Substitutions in a Nanobody Interface with a DUF1292 Domain-Containing Protein

The target is a DUF1292 domain-containing protein from Clostridia, and the starting binder is a nanobody, with each chain numbered sequentially.

Target sequence: MRQAEKTDEQIIRTEMCDAEGYRYTYDLLTRESRATASYRLPLYSVRVTLVTPEGKETTAELSDVFADPGRAILFFDHIRENLATPIDLPYIFEDEFHS

Starting nanobody sequence: QVQLVESGGGSVQPGESLRLSCQASGRIYNIIGMAWYRQAPGKQRELVARIRKSGSTTYGDSAWGRFTISRDNTRNTVYLQMTSLNVEDTAVYYCNGLALDEEDPNNLKGYWGRGTQVTVSS

In silico complex, binder last:
Amino acid sequence: MRQAEKTDEQIIRTEMCDAEGYRYTYDLLTRESRATASYRLPLYSVRVTLVTPEGKETTAELSDVFADPGRAILFFDHIRENLATPIDLPYIFEDEFHS
Amino acid sequence: QVQLVESGGGSVQPGESLRLSCQASGRIYNIIGMAWYRQAPGKQRELVARIRKSGSTTYGDSAWGRFTISRDNTRNTVYLQMTSLNVEDTAVYYCNGLALDEEDPNNLKGYWGRGTQVTVSS
Repeated sequence: MRQAEKTDEQIIRTEMCDAEGYRYTYDLLTRESRATASYRLPLYSVRVTLVTPEGKETTAELSDVFADPGRAILFFDHIRENLATPIDLPYIFEDEFHS
Repeated sequence: QVQLVESGGGSVQPGESLRLSCQASGRIYNIIGMAWYRQAPGKQRELVARIRKSGSTTYGDSAWGRFTISRDNTRNTVYLQMTSLNVEDTAVYYCNGLALDEEDPNNLKGYWGRGTQVTVSS
């Protein structure tokens, strides 16, 4: 369930894929950082939602992990193309794109 | 809200060294890694160095062989020792932290500092 503090997030891209009875949903999100009064930094998040054939839903999110839209888009495309699951998401981030 | 605060930036001449520090203004639980990024005018932000909780490190191409990331776990502080600086290292250097969400370990939260300027000029 989404938290209220994320009400200032905007989904800028969503991709859905069905495979072997599973439904994968990949979201790319953005929001502005409020770290300083004089500078707003757009931050990017990615989310993976998986629905099993039995209807069980799991979700994972990397919140505010990118400050560069280009890297966020590359990572989003990577996890979508490889059908990353919620359990995979943090490990993929650490090993492949965050280095 | 917790903020990362960078320090140690400044102006130096080519060939000189500089040490950056980054410290959180409060507690960040379940930290799994800390990193330095930099952004020069007109360029994309790039990874400089990362240190994981295990102590393992990763360096970006521009930093290889010249910069060293280290961490003082007792003070929750990360450092970047920069040596053999050149004009191309001129950039704003940003501290980044990555932590597991306490409520759901599948979720990660990123923390960013405001940056500290490093200027290398002859």

Every effect described here rests on how a structure prediction model scores the interface; the structures, too, are computed, and nothing has been measured.

1. The first variant carries L98->I, a substitution in CDR3 of the nanobody. Set beside the best design so far, which is the starting design, it is predicted to bind about the same. L98 rests against the target's F93. I98 keeps that contact and adds V65, while the modelled pose shifts and the binder's I32 also reaches F93. Leucine and isoleucine are both oily and equal in size, which probably explains why so little changes. The starting design is retained, with L98.

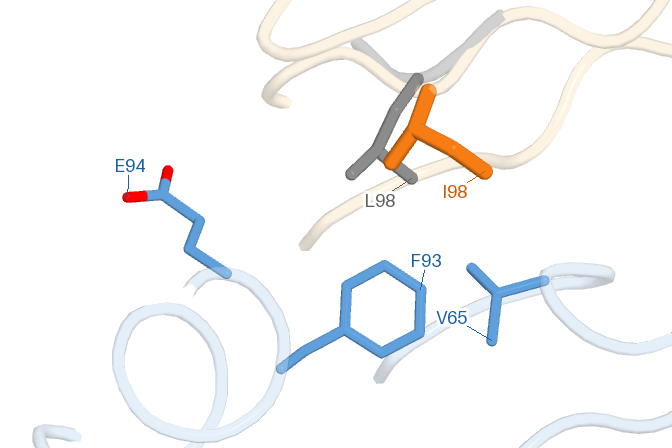
Close-up of L98->I with the target's V65, F93 and E94; the old side chain is gray, the new one orange and the target's residues blue. These views use one predicted model apiece and draw its polar contacts as dashes; the description keeps to bonds found in a majority of the models.

2. The next variant carries L108->N, also in CDR3. The prediction places it below the best design so far. L108 does two jobs: its backbone hydrogen-bonds with the backbone of the target's E61 and S63, and its side chain lies against L62 and P90. With N108 the model gives no reliable placement, so the new contacts cannot be read. A plausible reason is that a polar amide is a poor substitute for an oily side chain beside leucine and proline. L108 stays.

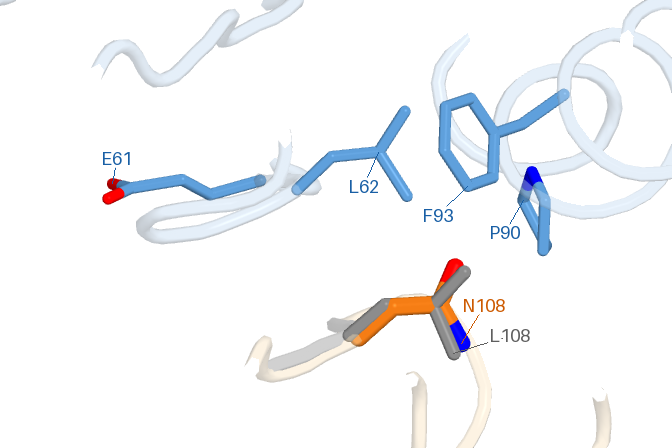
Close-up of L108->N with the target's E61, L62, P90 and F93.

3. The next variant carries K109->R, one position further along CDR3. Set against the best design so far, it is predicted to be a stronger binder of the target. K109 sits near the target's R31, a positive charge facing another. R109 instead forms a salt bridge with D64 and touches S63, although it now lies close to another positive residue, K6. The new pairing with D64 likely outweighs that remaining repulsion. R109 is carried forward.

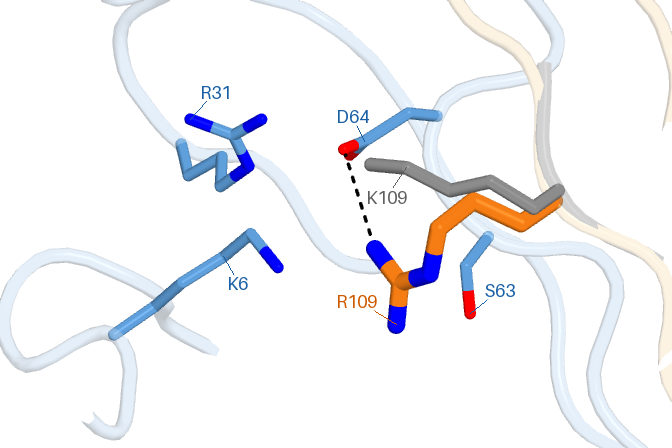
Close-up of K109->R with the target's K6, R31, S63 and D64.

4. The next variant combines R50->L in CDR2 with L108->D in CDR3. Binding after the two substitutions is predicted to be far weaker. In the best design so far, R50 lies against the target's F97, while L108 has its backbone bonds to E61 and S63 and its oily contacts with L62 and P90. Neither new residue is placed with confidence. A charged aspartate is probably ill suited to L108's oily surroundings, but the pair does not show how much each substitution costs. Both are dropped.

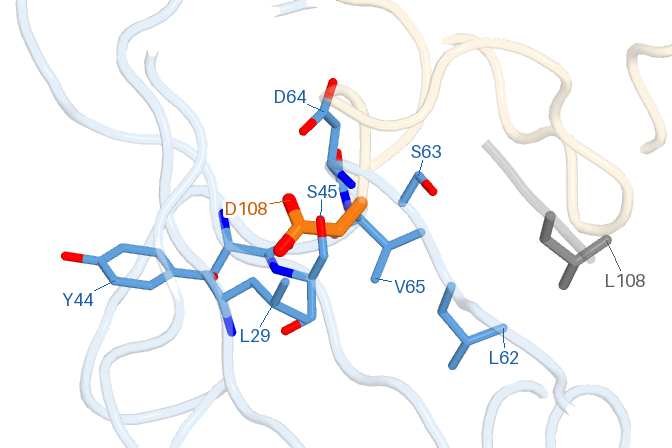
Close-up of L108->D, laid onto the earlier design's pose, with the target's L29, Y44, S45, L62, S63, D64 and V65.

5. The next variant pairs R50->L in CDR2 with L98->E in CDR3. Compared with the best design so far, it is predicted to bind far more weakly. The contacts at stake are R50 against the target's F97 and L98 against F93. The model again offers no trustworthy position for either replacement. Glutamate brings a negative charge to a place where leucine met an aromatic ring, a likely mismatch, though R50->L may contribute. R50 and L98 are both kept.

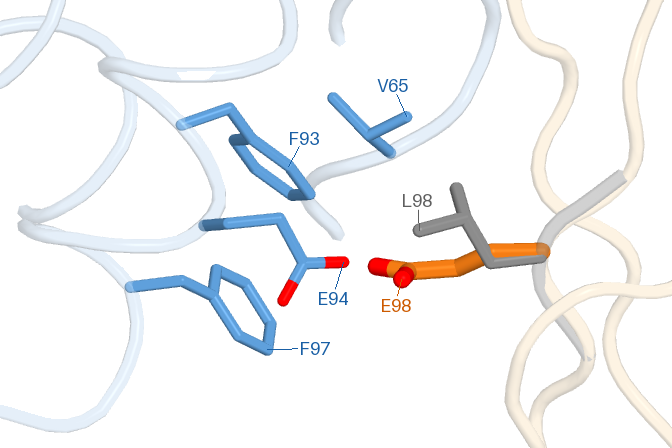
Close-up of L98->E, laid onto the earlier design's pose, with the target's V65, F93, E94 and F97.

6. The next variant joins R52->G in CDR2 with N107->G in CDR3. The prediction places it far below the best design so far. R52 forms a salt bridge with the target's E94 and a hydrogen bond to H98; G52 has no lasting contact. The side chain of N107 hydrogen-bonds to the backbone of E61, whereas G107 only grazes E61 and P90. A new hydrogen bond from the binder's D104 to E61 does not rescue the score. Glycine has no side chain with which to replace the lost contacts, which may be the reason, but the two losses cannot be separated. R52 and N107 remain.

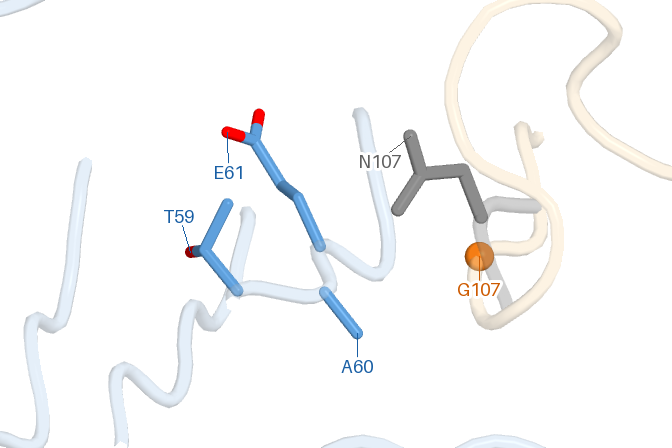
Close-up of N107->G with the target's T59, A60 and E61.

7. The next variant carries G110->N, near the end of CDR3. Set against the best design so far, it is predicted to be a far weaker binder of the target. G110 contributes no side chain; its contact is a backbone-to-backbone hydrogen bond with the target's S63. Once asparagine is there, the model no longer settles on a dependable pose. The added side chain may simply need room that this close backbone contact does not leave. G110 stays.

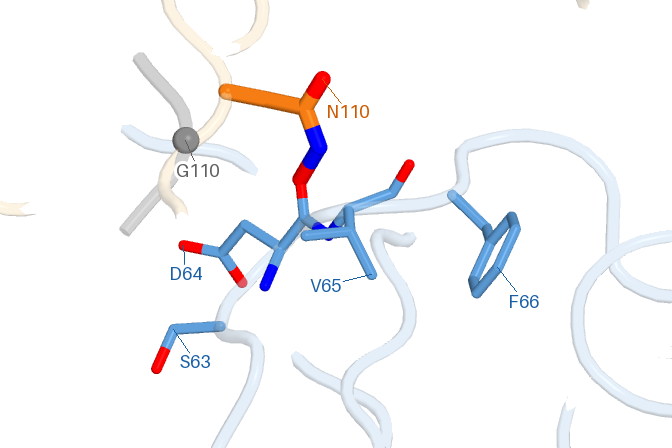
Close-up of G110->N with the target's S63, D64, V65 and F66.

8. The next variant combines the CDR3 neighbors N106->L and N107->T. Binding after the two substitutions is predicted to be stronger. N106 makes only slight contact with several target residues, among them A60, P86 and I87. L106 settles against A60, and its backbone hydrogen-bonds with that of E61. T107 gives up the side-chain hydrogen bond of N107 to E61 and touches E61 and S63 only lightly. The pose also shifts: L108 now meets F93 rather than P90, and R109 loses its contact with S63. An oily side chain probably suits the surface around A60, but the gain belongs to the pair. L106 and T107 are both carried forward.

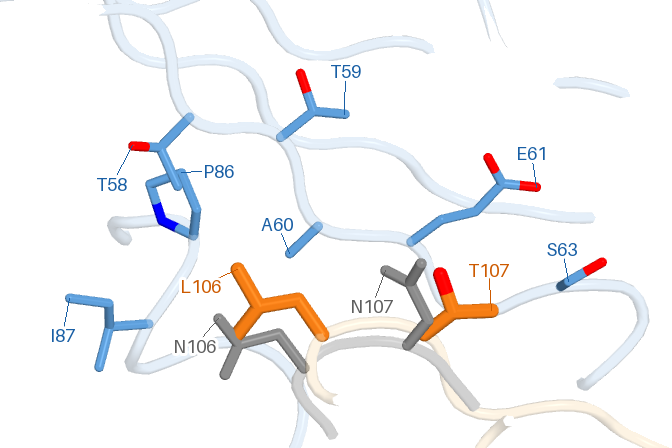
Close-up of N106->L and N107->T with the target's T58, T59, A60, E61, S63, P86 and I87.

9. The next variant carries R50->F in CDR2. Beside the best design so far, it is predicted to bind about equally well. R50 has only a light contact with the target's F97, while F50 lies firmly against both F97 and H98. Elsewhere, the binder's V92 lets go of the target's Y39. The extra aromatic contact may be offset by that loss, since the overall prediction hardly moves. The best design so far keeps R50.

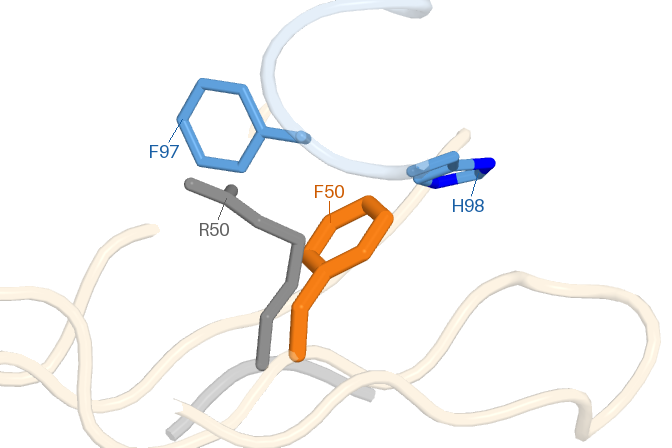
Close-up of R50->F with the target's F97 and H98.

10. The next variant joins L106->T with G110->S, both in CDR3. The prediction places it far below the best design so far. L106 covers the target's A60 and bonds through its backbone to E61; G110 bonds through its backbone to S63. Neither replacement has a position that can be trusted. Threonine is smaller and more polar than leucine, and serine adds a side chain where glycine had none, so either change could plausibly do harm. The test does not apportion the blame. L106 and G110 are retained.

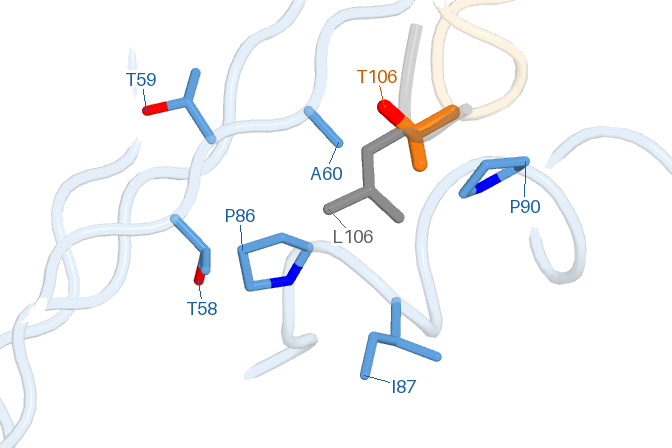
Close-up of L106->T with the target's T58, T59, A60, P86, I87 and P90.

11. The next variant carries L108->I in CDR3. Set against the best design so far, it is predicted to be a stronger binder of the target. I108 keeps the backbone hydrogen bonds with the target's E61 and S63, keeps the contacts with L62 and F93, and adds P90. Elsewhere in the binder, I32 comes to rest on F97 and Y94 on L41. The substitution preserves oily character and size, so the benefit probably comes from the different shape of isoleucine. I108 is carried forward.

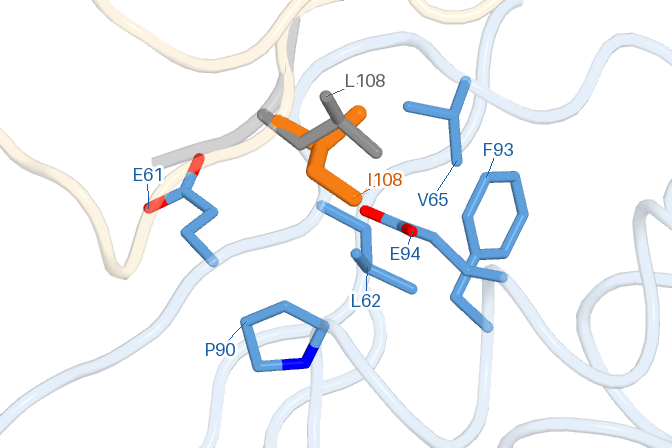
Close-up of L108->I with the target's E61, L62, V65, P90, F93 and E94.

12. The next variant combines R52->G in CDR2 with I108->P in CDR3. Binding after the two substitutions is predicted to be far weaker. By now R52 lies against the target's F97 and H98, and its side chain hydrogen-bonds to the backbone of F97. I108 holds E61 and S63 through its backbone and touches L62, P90 and F93. The model places neither G52 nor P108 reliably. Proline is oily but lacks the backbone hydrogen that other residues can offer for bonding, a possible handicap here; the loss of R52 may matter as well. Both substitutions are dropped.

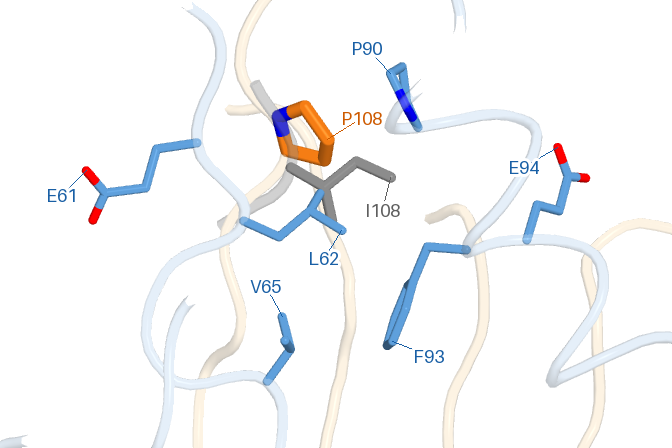
Close-up of I108->P with the target's E61, L62, V65, P90, F93 and E94.

13. The next variant carries G110->Y in CDR3. Compared with the best design so far, it is predicted to bind far more weakly. What G110 supplies is still its backbone hydrogen bond with the target's S63. With tyrosine there, no credible arrangement emerges from the model. A large aromatic side chain probably cannot be accommodated where the two backbones meet so closely. G110 stays.

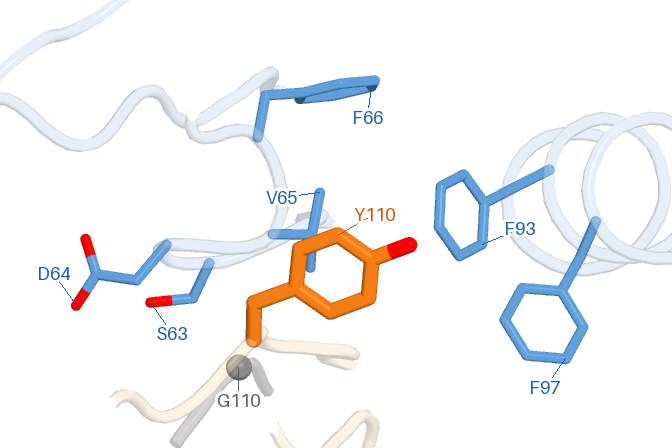
Close-up of G110->Y, laid onto the earlier design's pose, with the target's S63, D64, V65, F66, F93 and F97.

14. The next variant carries R109->G in CDR3. The prediction places it below the best design so far. The direct contacts explain little of this, because R109 now makes only light contact with the target's S63 and V65, and G109 does the same. The visible loss is elsewhere, where the binder's Y94 no longer rests on L41. Glycine also removes a positive charge and may loosen the loop, which could contribute. R109 is kept.

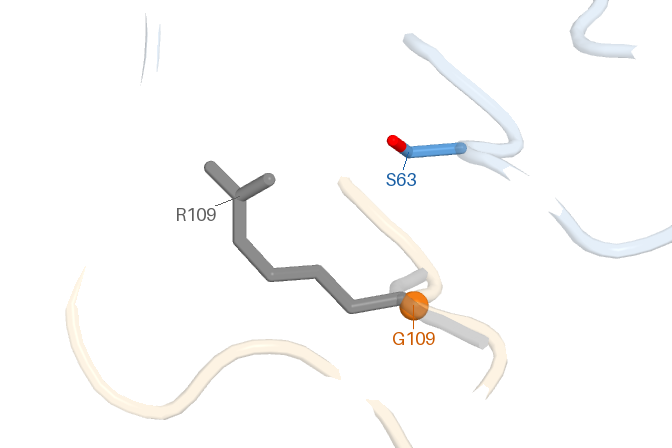
Close-up of R109->G with the target's S63.

15. The next variant joins L100->R with P105->G, both in CDR3. Set against the best design so far, it is predicted to be a stronger binder of the target. L100 only grazes the target's E94, whereas R100 forms a salt bridge with it and lies along P90. At position 105 the contact with P90 is slight both before and after. The opposite charges of R100 and E94 offer a natural explanation, but P105->G was not tested apart, so its share is unknown. R100 and G105 are both carried forward.

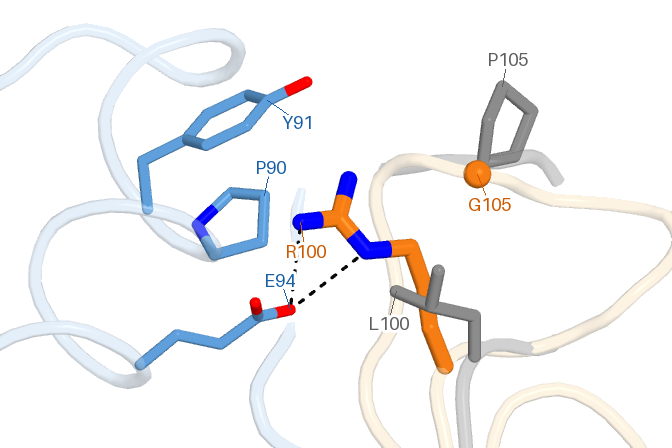
Close-up of L100->R and P105->G with the target's P90, Y91 and E94.

16. The next variant carries R52->Y in CDR2. Binding after this substitution is predicted to be about the same. Y52 reproduces what R52 does: its side chain hydrogen-bonds to the backbone of the target's F97 and lies against F97 and H98. Tyrosine combines a large surface with a polar group, which probably lets it stand in for arginine here. The best design so far keeps R52.

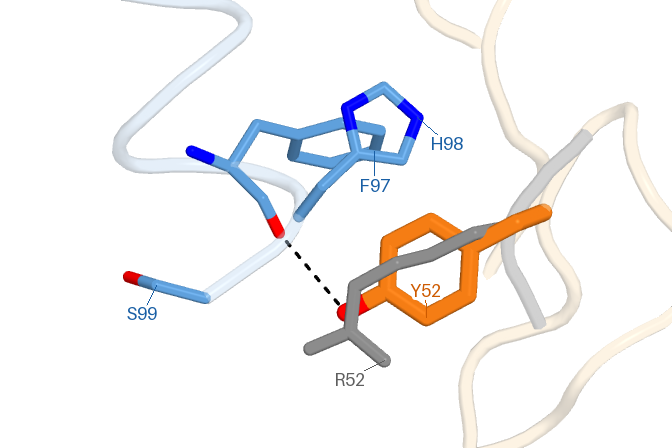
Close-up of R52->Y with the target's F97, H98 and S99.

17. The next variant combines T107->A with R109->S, both in CDR3. Beside the best design so far, it is predicted to bind far more weakly. The contacts do not account for so large a drop. T107 touches the target's E61 and S63 lightly, and A107 still touches E61; R109 touches S63 lightly, and S109 touches S63 and V65. The loss of arginine's positive charge may play a part, but the two effects cannot be separated. T107 and R109 remain.

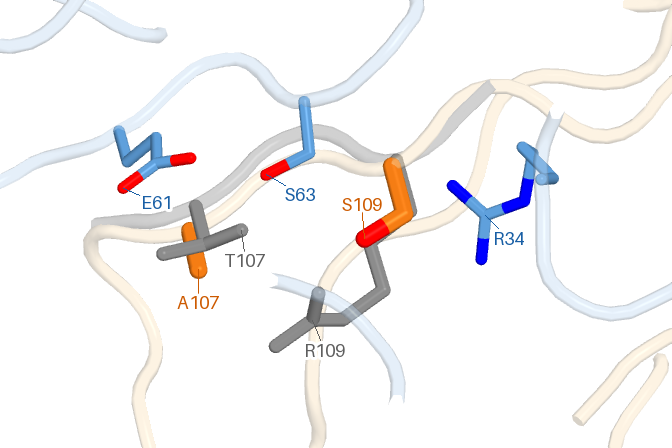
Close-up of T107->A and R109->S with the target's R34, E61 and S63.

18. The next variant joins G105->S with I108->E, both in CDR3. The prediction places it far below the best design so far. E108 keeps the backbone hydrogen bonds with the target's E61 and S63 and the contact with L62, but loses V65, P90, F93 and E94. S105 has no lasting contact. The pose shifts, and with it go the contacts of the binder's I32 and R52 with F97. A charged side chain is probably a poor match for such an oily surface, though G105->S may add to the loss. G105 and I108 are retained.

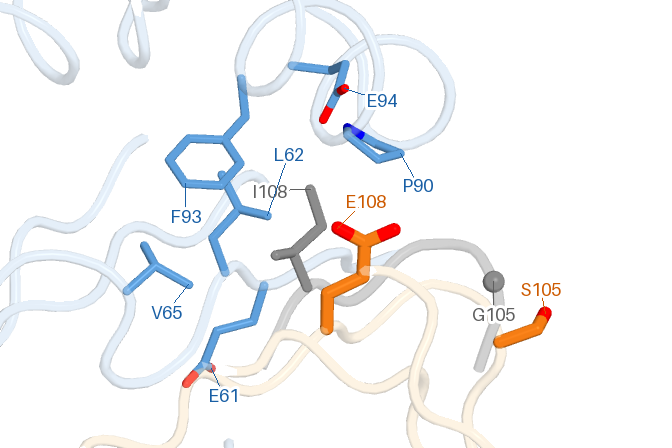
Close-up of I108->E and G105->S with the target's E61, L62, V65, P90, F93 and E94.

The overall best is therefore the design carrying L100->R, P105->G, N106->L, N107->T, L108->I and K109->R. It is predicted to bind far more strongly than the starting nanobody.

Final nanobody sequence: QVQLVESGGGSVQPGESLRLSCQASGRIYNIIGMAWYRQAPGKQRELVARIRKSGSTTYGDSAWGRFTISRDNTRNTVYLQMTSLNVEDTAVYYCNGLARDEEDGLTIRGYWGRGTQVTVSS

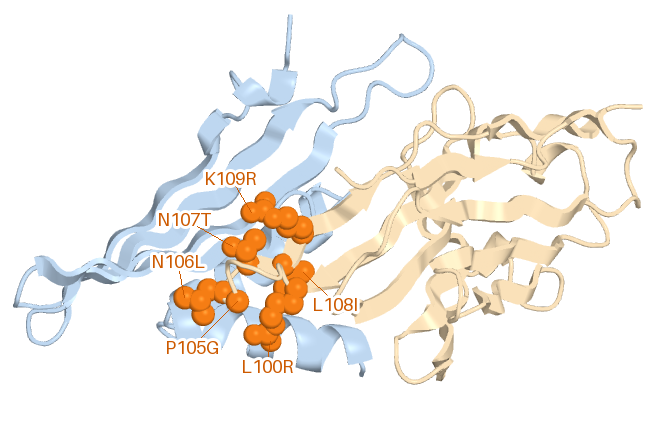
The whole final complex, with the target pale blue, the nanobody pale orange, and the side chains that differ from the start shown as orange spheres.

What this target wants from a binder, as far as the predictions show, is an oily CDR3 that also bonds along its backbone. The target offers a greasy surface, formed by L62, V65, P90, F93 and F97, next to the exposed backbone of E61 and S63. Position 108 serves both. The predictions favor isoleucine there, then leucine; asparagine alone is weaker, and aspartate, proline and glutamate all fail in pairs. Position 98 accepts leucine or isoleucine, while glutamate fails alongside R50->L. Position 106 appears to favor leucine against A60, P86 and I87, although both tests there involved a second substitution.

Position 110 should remain glycine: asparagine and tyrosine are each far weaker alone, and serine fails in a pair. Arginine is favored at position 109, even though its final contacts are too slight to explain why. Arginine at position 100 can pair with E94, but its gain is shared with glycine at 105.

CDR2 is more forgiving. Position 50 takes arginine or phenylalanine, and position 52 takes arginine or tyrosine, which suggests a need for a sizeable side chain near F97 and H98. Glycine at 52 fails both times, each time with a second substitution. The framework residues R45 and W112 also touch the target in the final model, but neither was varied, so their importance remains open.

The predictions therefore favor keeping charged and polar groups away from positions 98 and 108, side chains away from 110, and positive charge near E94.